Side-chain swaps in a nanobody against a gammaproteobacterial transcriptional regulator

The site on this transcriptional regulator from Gammaproteobacteria posed a mixed chemical problem. Its helices, strands and loops put acidic and basic side chains beside nonpolar patches and exposed backbone, so a binder had to cover greasy surface while finding partners for any polar groups it buried.

Target sequence: MDVQDHAALFKALSEPARLRIIHLLHRRGELCVCDLVEALELPQSAVSRHLAYLRHQRLVTARRAGTWMYYQLAPASPFAARLLDMIGGEADALPALCRDADRLASLAPRSCN

Starting nanobody (VHH) sequence: EVQLVESGGGLVQPGGSLRLSCAASGFTFLYYYMSWVRQAPGKGLEWVSYISFGGSITNYADSVKGRFTISRDNSKNTLYLQMNSLRAEDTASYYCARGVAVNGNGDVWGQGTLVTVSS

A model of the two together, with the target as the first chain:
């Protein structure tokens, strides 16, 4: 990876909404867009744009299961894997991320069917 | 060929300890969450624990929290499960799975290693 690739990763991670998405994906491993929208209390269009950006930067991957799109963290380099891991490890110290996690925990698990 | 091979199962008395290992090969271990999933005789799959890429994030089923510890050594491509204070209800085949397998959705699985907790 060169300096431009590293800079692109840091740019992708400099947005609060994307950090909140990454944190929730760490906690559950995989989530659908609907659960992210409810836990983050953001418009679906905003959540979808952030997920598309993360996917373009190869930080997440998506799979379709029936009518649902599911996202999970999917780093494409050792550097990206270490950055994602570090971000996840810091989350418990941040009240806003704890509030996101509490909202997520209050949601009923969705069926994969 | 992508492979996960578990080891370390056996017979142990209640209150005892075991350490399970899972040797990974054929893929870049650091790029994946790893999970332990168990299946008691005659029961369905029960997710036990997962661990993030570098190990900064771990999570456990309520039934094992405080007694089991997941860890990984990325330099050895190996996943571990330290099981302490074992109970009869921990008797199961334990499987290593690649990915977050909380809904049984790991994409690569090992053959399992049997743990029997009995007096």
């Amino acid at each position: 990876m060169d300096v431009q690739d590293h800079a692109a990763l840091f740019k992708a991670l400099s947005e609060p909404a994307r950090l909140r998405i990454i944190h929730l994906l760490h906690r559950r491993g995989e989530l659908c867009v609907c659960d992210l929208v409810e836990a983050l209390e953001l418009p679906q269009s905003a959540v979808s744009r952030h997920l598309a950006y993360l996917r373009h930067q190869r930080l997440v991957t998506a799979r379709r299961a029936g009518t649902w799109m599911y996202y999970q963290l999917a780093p494409a380099s050792p550097f990206a894997a270490r950055l994602l891991d570090m971000i996840g490890g810091e989350a418990d110290a941040l009240p806003a991320l704890c509030r996101d996690a509490d909202r997520l925990a209050s949601l009923a698990p969705r069926s994969c069917n | 060929e992508v492979q996960l091979v578990e080891s370390g199962g056996g017979l142990v008395q209640p209150g005892g300890s075991l350490r399970l290992s899972c040797a990974a090969s054929g893929f870049t271990f650091l790029y994946y969450y790893m999970s332990w999933v168990r299946q008691a005789p005659g029961k369905g799959l029960e997710w036990v624990s997962y661990i993030s890429f570098g190990g900064s994030i771990t999570n456990y089923a309520d039934s094992v929290k405080g007694r089991f510890t997941i860890s990984r050594d990325n330099s050895k491509n190996t996943l571990y499960l330290q099981m302490n204070s074992l109970r009869a209800e921990d008797t199961a085949s334990y499987y290593c799975a690649r990915g977050v397998a909380v809904n049984g959705n790991g994409d690569v699985w090992g053959q399992g290693t049997l743990v029997t907790v009995s007096s």

All structures and outcomes were computed rather than measured, with each effect judged by comparing modelled interfaces. Numbering is sequential along each chain. Every swap was made in the binder and compared with the current lead, initially the starting design.

Round 1. S52N replaced a CDR2 serine that hydrogen-bonded to target Asp85. The predicted verdict was greatly reduced binding. No reliable pose emerged; the longer amide may not have fitted where a small hydroxyl reached the carboxylate.

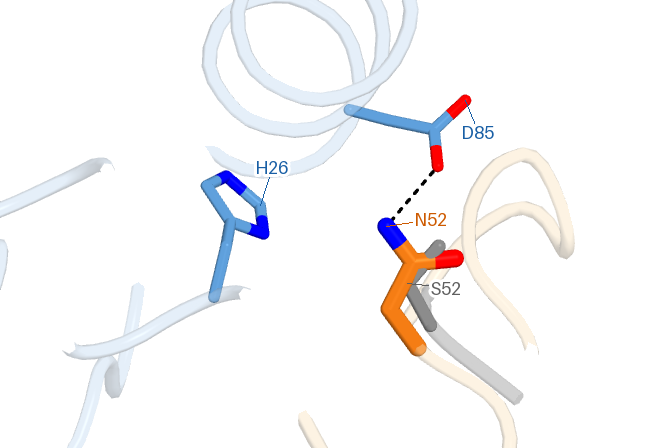
S52N with target His26 and Asp85, showing the old side chain in gray, the new one in orange and target residues in blue. Dashes in these pictures mark polar contacts in a single prediction; the text goes by what most predictions agree on, which may be fewer bonds.

Round 2. G55K and I57N changed a CDR2 glycine that grazed target Asp85 and an isoleucine resting against target His26 and Gly88. In this binder, the pair reduced predicted binding. The pose was uncertain, and lost nonpolar packing could not be separated from lost glycine flexibility as a cause.

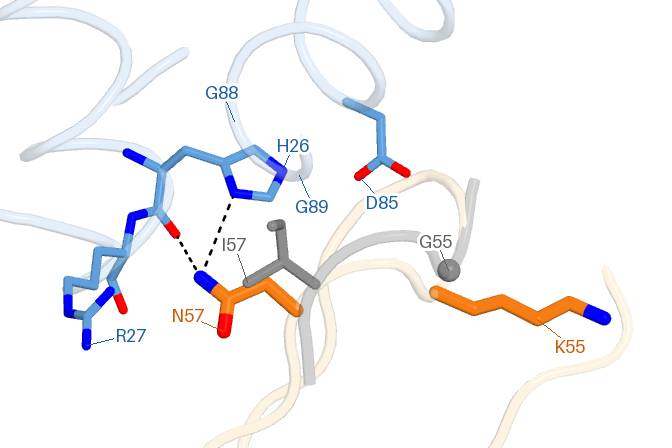
G55K and I57N with target His26, Asp85 and Gly88.

Round 3. S52R put arginine in place of the serine bonded to target Asp85. The variant was predicted to be strongly affinity-lowering, and could not be placed with confidence. Since both asparagine and a complementary charge fared badly, space was probably the constraint.

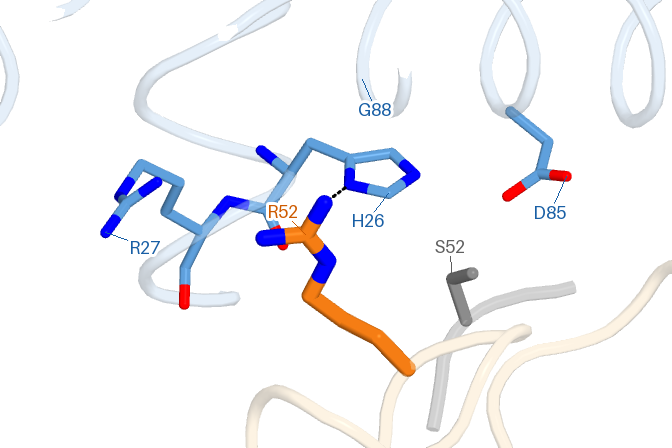
S52R with target His26, Arg27 and Asp85.

Round 4. Y33N removed a CDR1 tyrosine that packed against and hydrogen-bonded to target His26. The computed verdict was much weaker binding. The model settled on no dependable pose, but asparagine plausibly lacked the ring's reach and surface.

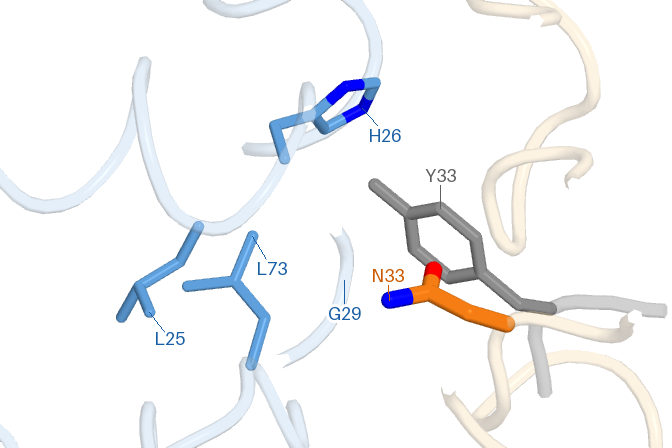
Y33N with target Leu25, His26 and Gly29.

Round 5. F53Y added a hydroxyl to a CDR2 phenylalanine that lay against target Leu73, Pro75, Ala81 and Leu84, its backbone bonded to target Asp85. In this binder, the swap sharply reduced predicted binding. The pose was unresolved; a hydroxyl would likely be costly to bury among such nonpolar neighbours.

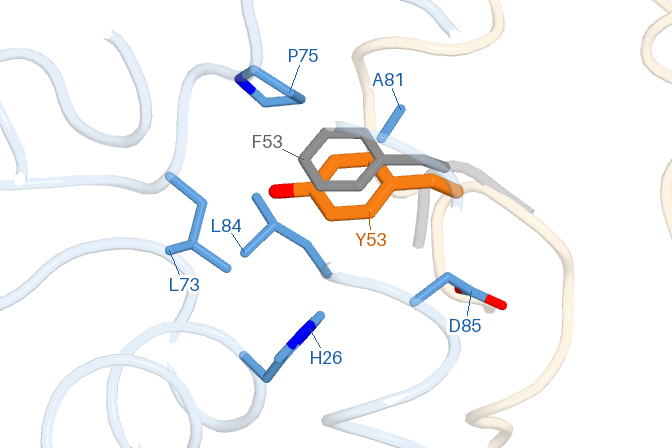
F53Y with target Leu73, Pro75, Ala81 and Leu84.

Round 6. F53L and V100L changed that same phenylalanine and a CDR3 valine touching target Gly29. The variant was modelled as strongly affinity-lowering, with no trustworthy pose. Leucine might have underfilled the first site or crowded the second.

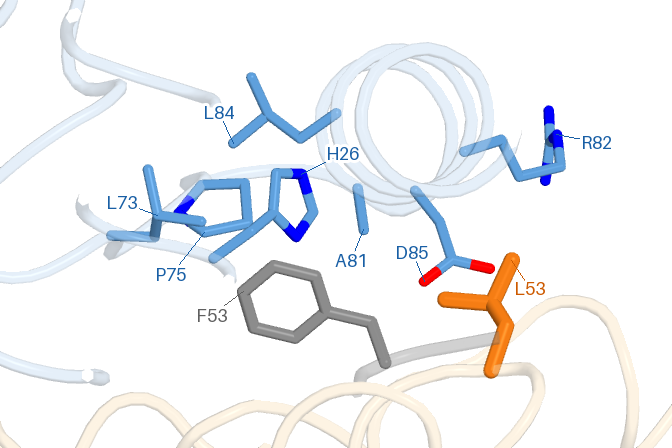
F53L with target Leu73, Pro75, Ala81 and Leu84.

Round 7. Y33R and G54N replaced the tyrosine on target His26 and a CDR2 glycine whose backbone bonded to target Asp85. The predicted verdict was reduced binding. Binder Arg33 bonded to the backbone of target Leu25 and Gly29 and touched target Leu73. Binder Asn54 kept the backbone bond and, along with Phe53, packed against target Asp85, but binder Ser56 lost its hold on that aspartate. This loss may have outweighed the gains, though neither swap was isolated.

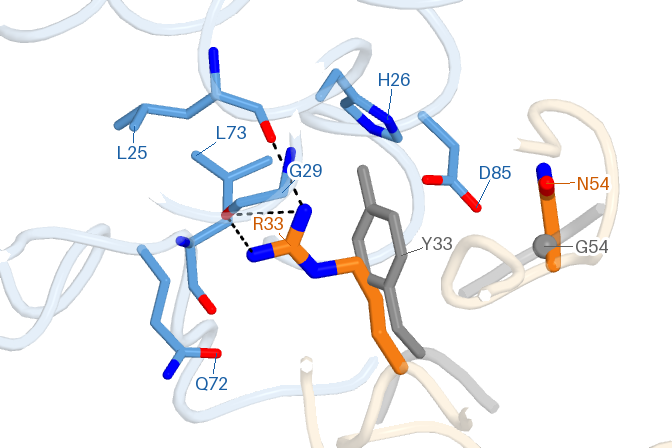
Y33R and G54N with target Leu25, His26, Gly29, Leu73 and Asp85.

Round 8. V100P exchanged the valine on target Gly29 for proline. In this binder, the swap boosted predicted binding, and the variant became the current lead. Proline touched target Gln72 as well as Gly29, while binder Tyr50 gained packing and a backbone-directed hydrogen bond at target Gly29. The compact ring may have held CDR3 in a shape that suited this loop.

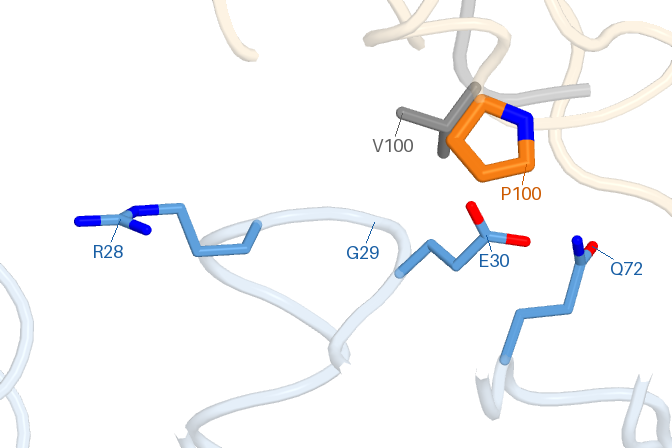
V100P with target Gly29 and Gln72.

Round 9. P100D put an acid in place of the proline against target Gly29 and Gln72. The variant was computed to be affinity-lowering. Aspartate bonded to the backbone of target Gly29 but lost the packing, and binder Tyr50 lost its bonds to the backbone of target His26 and Arg28. New contacts from binder Tyr31, Tyr33 and Phe53 apparently did not compensate, and nearby target Glu30 may have repelled the charge.

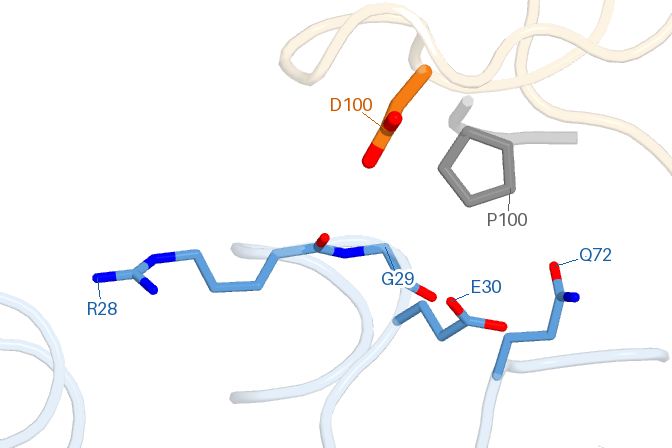
P100D with target Gly29, Glu30 and Gln72.

Round 10. I57R replaced the isoleucine lying on target His26 and Gly88. The predicted verdict was greatly improved binding, and the swap joined V100P in the current lead. Arginine formed a salt bridge with target Asp92, hydrogen-bonded to target His26 and the Gly88 backbone, and packed along target His26 and Arg27. Its long stem probably preserved packing while its charged tip gained enough to offset the like charge of target Arg27.

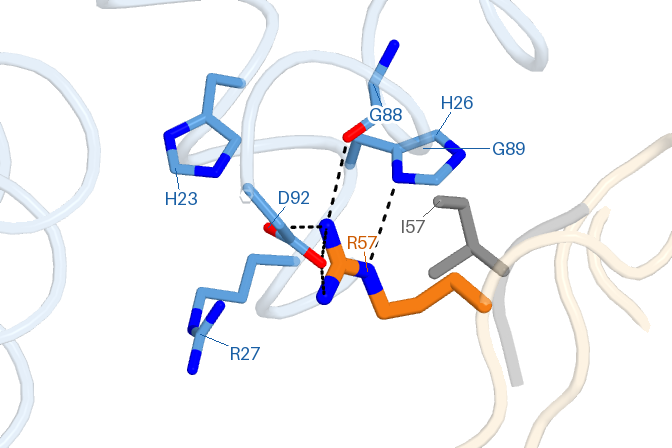
I57R with target His26, Arg27, Gly88 and Asp92.

Round 11. P100H changed the proline, which now rested only on target Gly29. In this binder, the swap greatly reduced predicted binding. Histidine touched the same residue, so the contacts did not explain the drop; lost loop rigidity was one possibility.

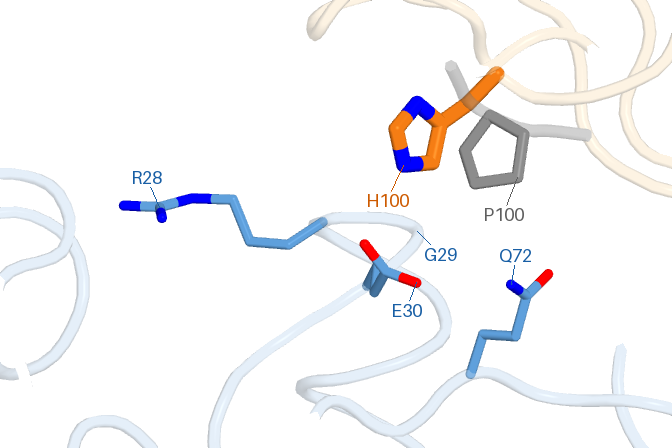
P100H with target Gly29, Glu30 and Gln72.

Round 12. L30W enlarged a CDR1 leucine that met target Pro78, Ala81 and Arg82. The variant was predicted to be strongly affinity-lowering. Tryptophan retained only target Ala81, and binder Phe53 traded packing on target Asp85 for Ala81. The broad ring probably could not settle against the helix as leucine had.

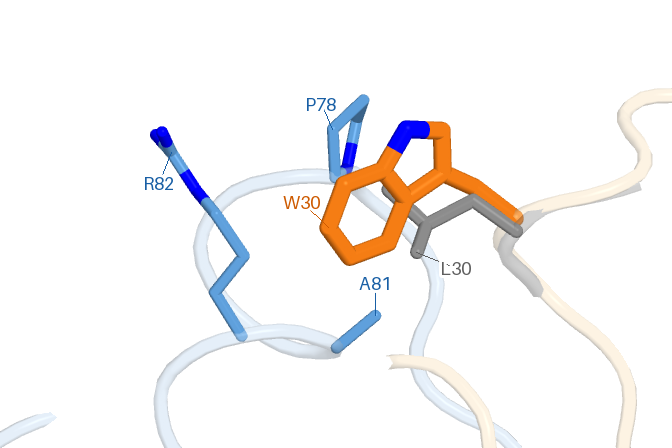
L30W with target Pro78, Ala81 and Arg82.

Round 13. L30A shortened the same leucine on target Pro78, Ala81 and Arg82. The computed verdict was much weaker binding. Alanine only brushed target Ala81. Together with the tryptophan result, this suggested a need for a medium-sized side chain.

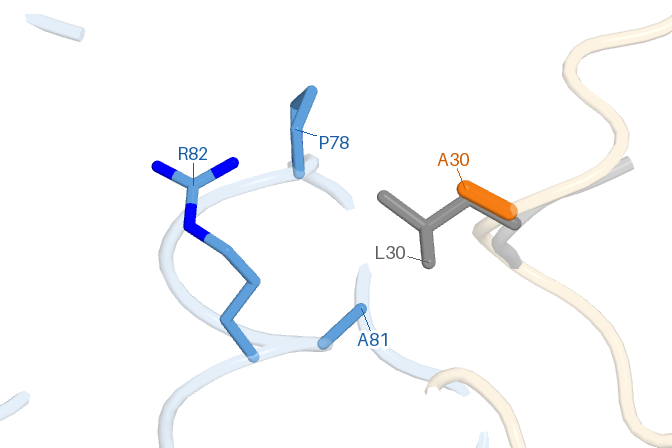
L30A with target Pro78, Ala81 and Arg82.

Round 14. Y50G removed a CDR2 tyrosine that bonded to the backbone of target Arg27 and Arg28 and leaned on the latter. In this binder, the swap sharply reduced predicted binding. Glycine made no lasting contact, and binder Tyr33 lost its grip on target His26, although binder Asn59 gained a bond to the target Arg27 backbone. The ring likely supported its neighbours as well as covering the target.

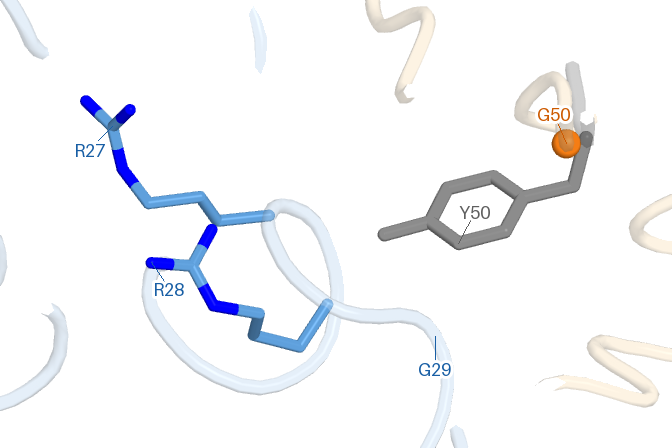
Y50G with target Arg27, Arg28 and Gly29.

Round 15. F53W enlarged the phenylalanine nestled against target Leu73, Pro75, Leu84 and Asp85. The variant was modelled as strongly affinity-lowering, and its placement was uncertain. Like tyrosine, tryptophan added both bulk and a polar group, which this patch seemed unable to accommodate.

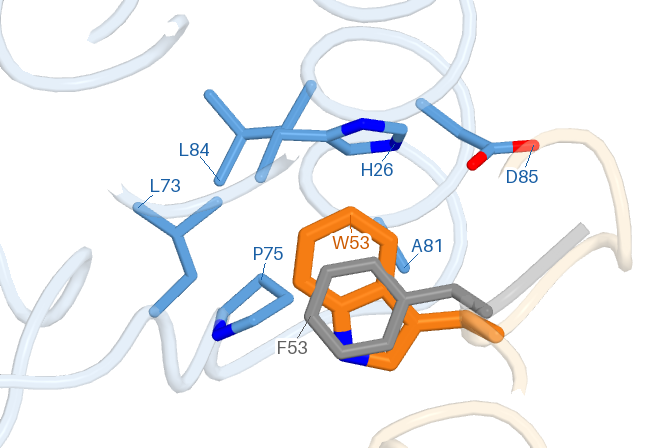
F53W with target Leu73, Pro75, Leu84 and Asp85.

Round 16. P100L substituted leucine for the proline on target Gly29. The predicted verdict was greatly reduced binding. Leucine kept that contact, but binder Tyr33 lost target Gly29 and binder Tyr50 lost target Arg28. A larger, more flexible residue may have unsettled the fit around this target loop.

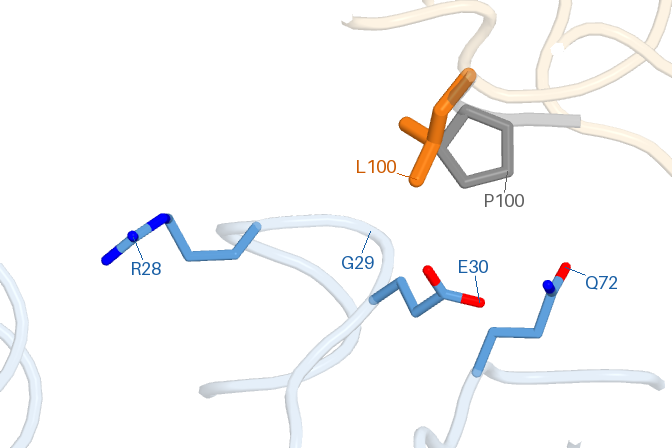
P100L with target Arg28 and Gly29.

Round 17. S56W and N103Q replaced a CDR2 serine hydrogen-bonded to target His26 and Asp85 and a CDR3 asparagine bonded to target Glu30. In this binder, the pair greatly reduced predicted binding. No convincing pose was found. Tryptophan could have disrupted the close polar network, but the longer glutamine might also have contributed.

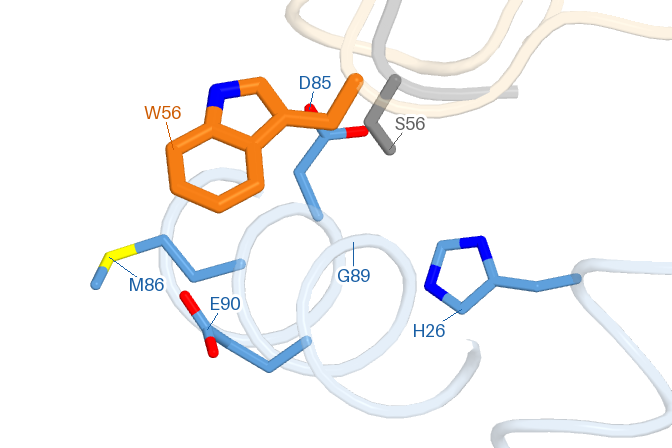
S56W with target His26, Asp85 and Gly89.

Round 18. Y31N shrank a CDR1 tyrosine spread over target Ala76, Ser77 and Pro78. The variant was computed to be affinity-enhancing and became the current lead. Asparagine touched only target Ser77. Binder Thr28, Tyr50 and Phe53 gained packing on target Pro78, Gly29 and Ala81, respectively, while binder Leu30 lost target Ala81. Removing the bulky ring perhaps let the surrounding residues seat better.

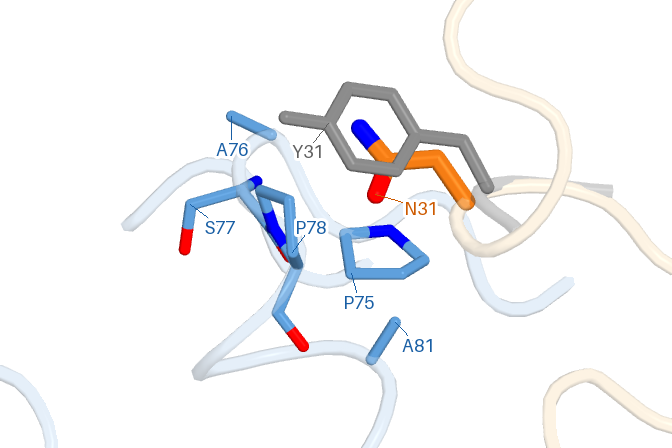
Y31N with target Ala76, Ser77 and Pro78.

Round 19. T28E and Y50F changed the CDR1 threonine on target Pro78 and the tyrosine that covered target Arg28 and Gly29 and bonded to the target backbone from Arg27 to Gly29. The predicted verdict was improved binding, and both swaps were kept. Binder Glu28 and Phe50 preserved the packing, and binder Asn105 gained contact with target Arg63. The tyrosine's hydrogen bonds were gone, suggesting that its ring mattered more than its hydroxyl, but neither swap could be credited alone.

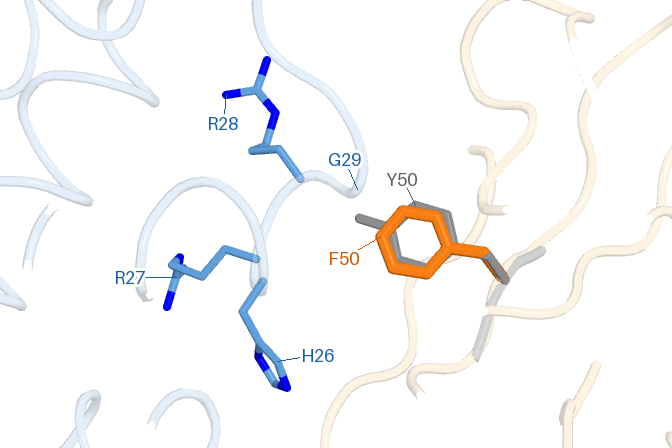
Y50F with target Arg27, Arg28 and Gly29.

The best design carried T28E, Y31N, Y50F, I57R and V100P. It had a confidently modelled interface and was predicted to bind far better than the start.

Final sequence: EVQLVESGGGLVQPGGSLRLSCAASGFEFLNYYMSWVRQAPGKGLEWVSFISFGGSRTNYADSVKGRFTISRDNSKNTLYLQMNSLRAEDTASYYCARGPAVNGNGDVWGQGTLVTVSS

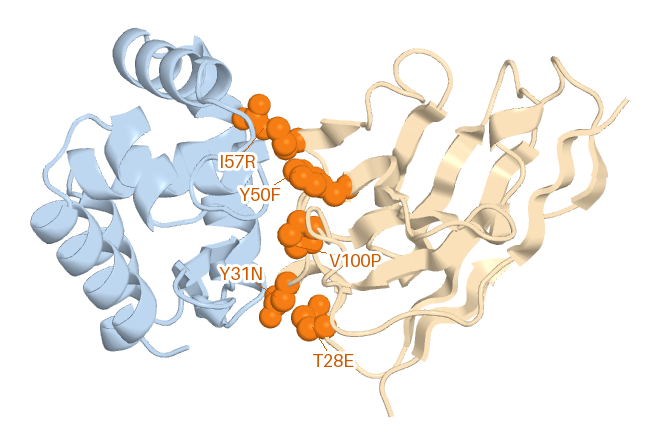
The final complex, with the target in pale blue, the binder in pale orange and side chains that differ from the start as orange spheres.

The predictions favored an interface centred on the binder's CDR2. Phenylalanine at position 53 suited the nonpolar patch of target Leu73, Pro75, Ala81 and Leu84. Small residues at binder positions 52 and 54 to 56 surrounded target Asp85 with hydrogen bonds, although only Ser52 was tested alone. Arginine at binder position 57, reaching target Asp92, gave the largest predicted gain.

Around that core, the predictions favored aromatic rings at binder positions 33 and 50 and proline at 100, all facing the target stretch from His26 to Gly29. In CDR1, they preferred a medium-sized leucine at 30 and asparagine over tyrosine at 31. They argued against enlarging binder Ser52, adding bulk or polarity to Phe53, making Leu30 much larger or smaller, removing the ring at 33 or 50, and giving up Pro100.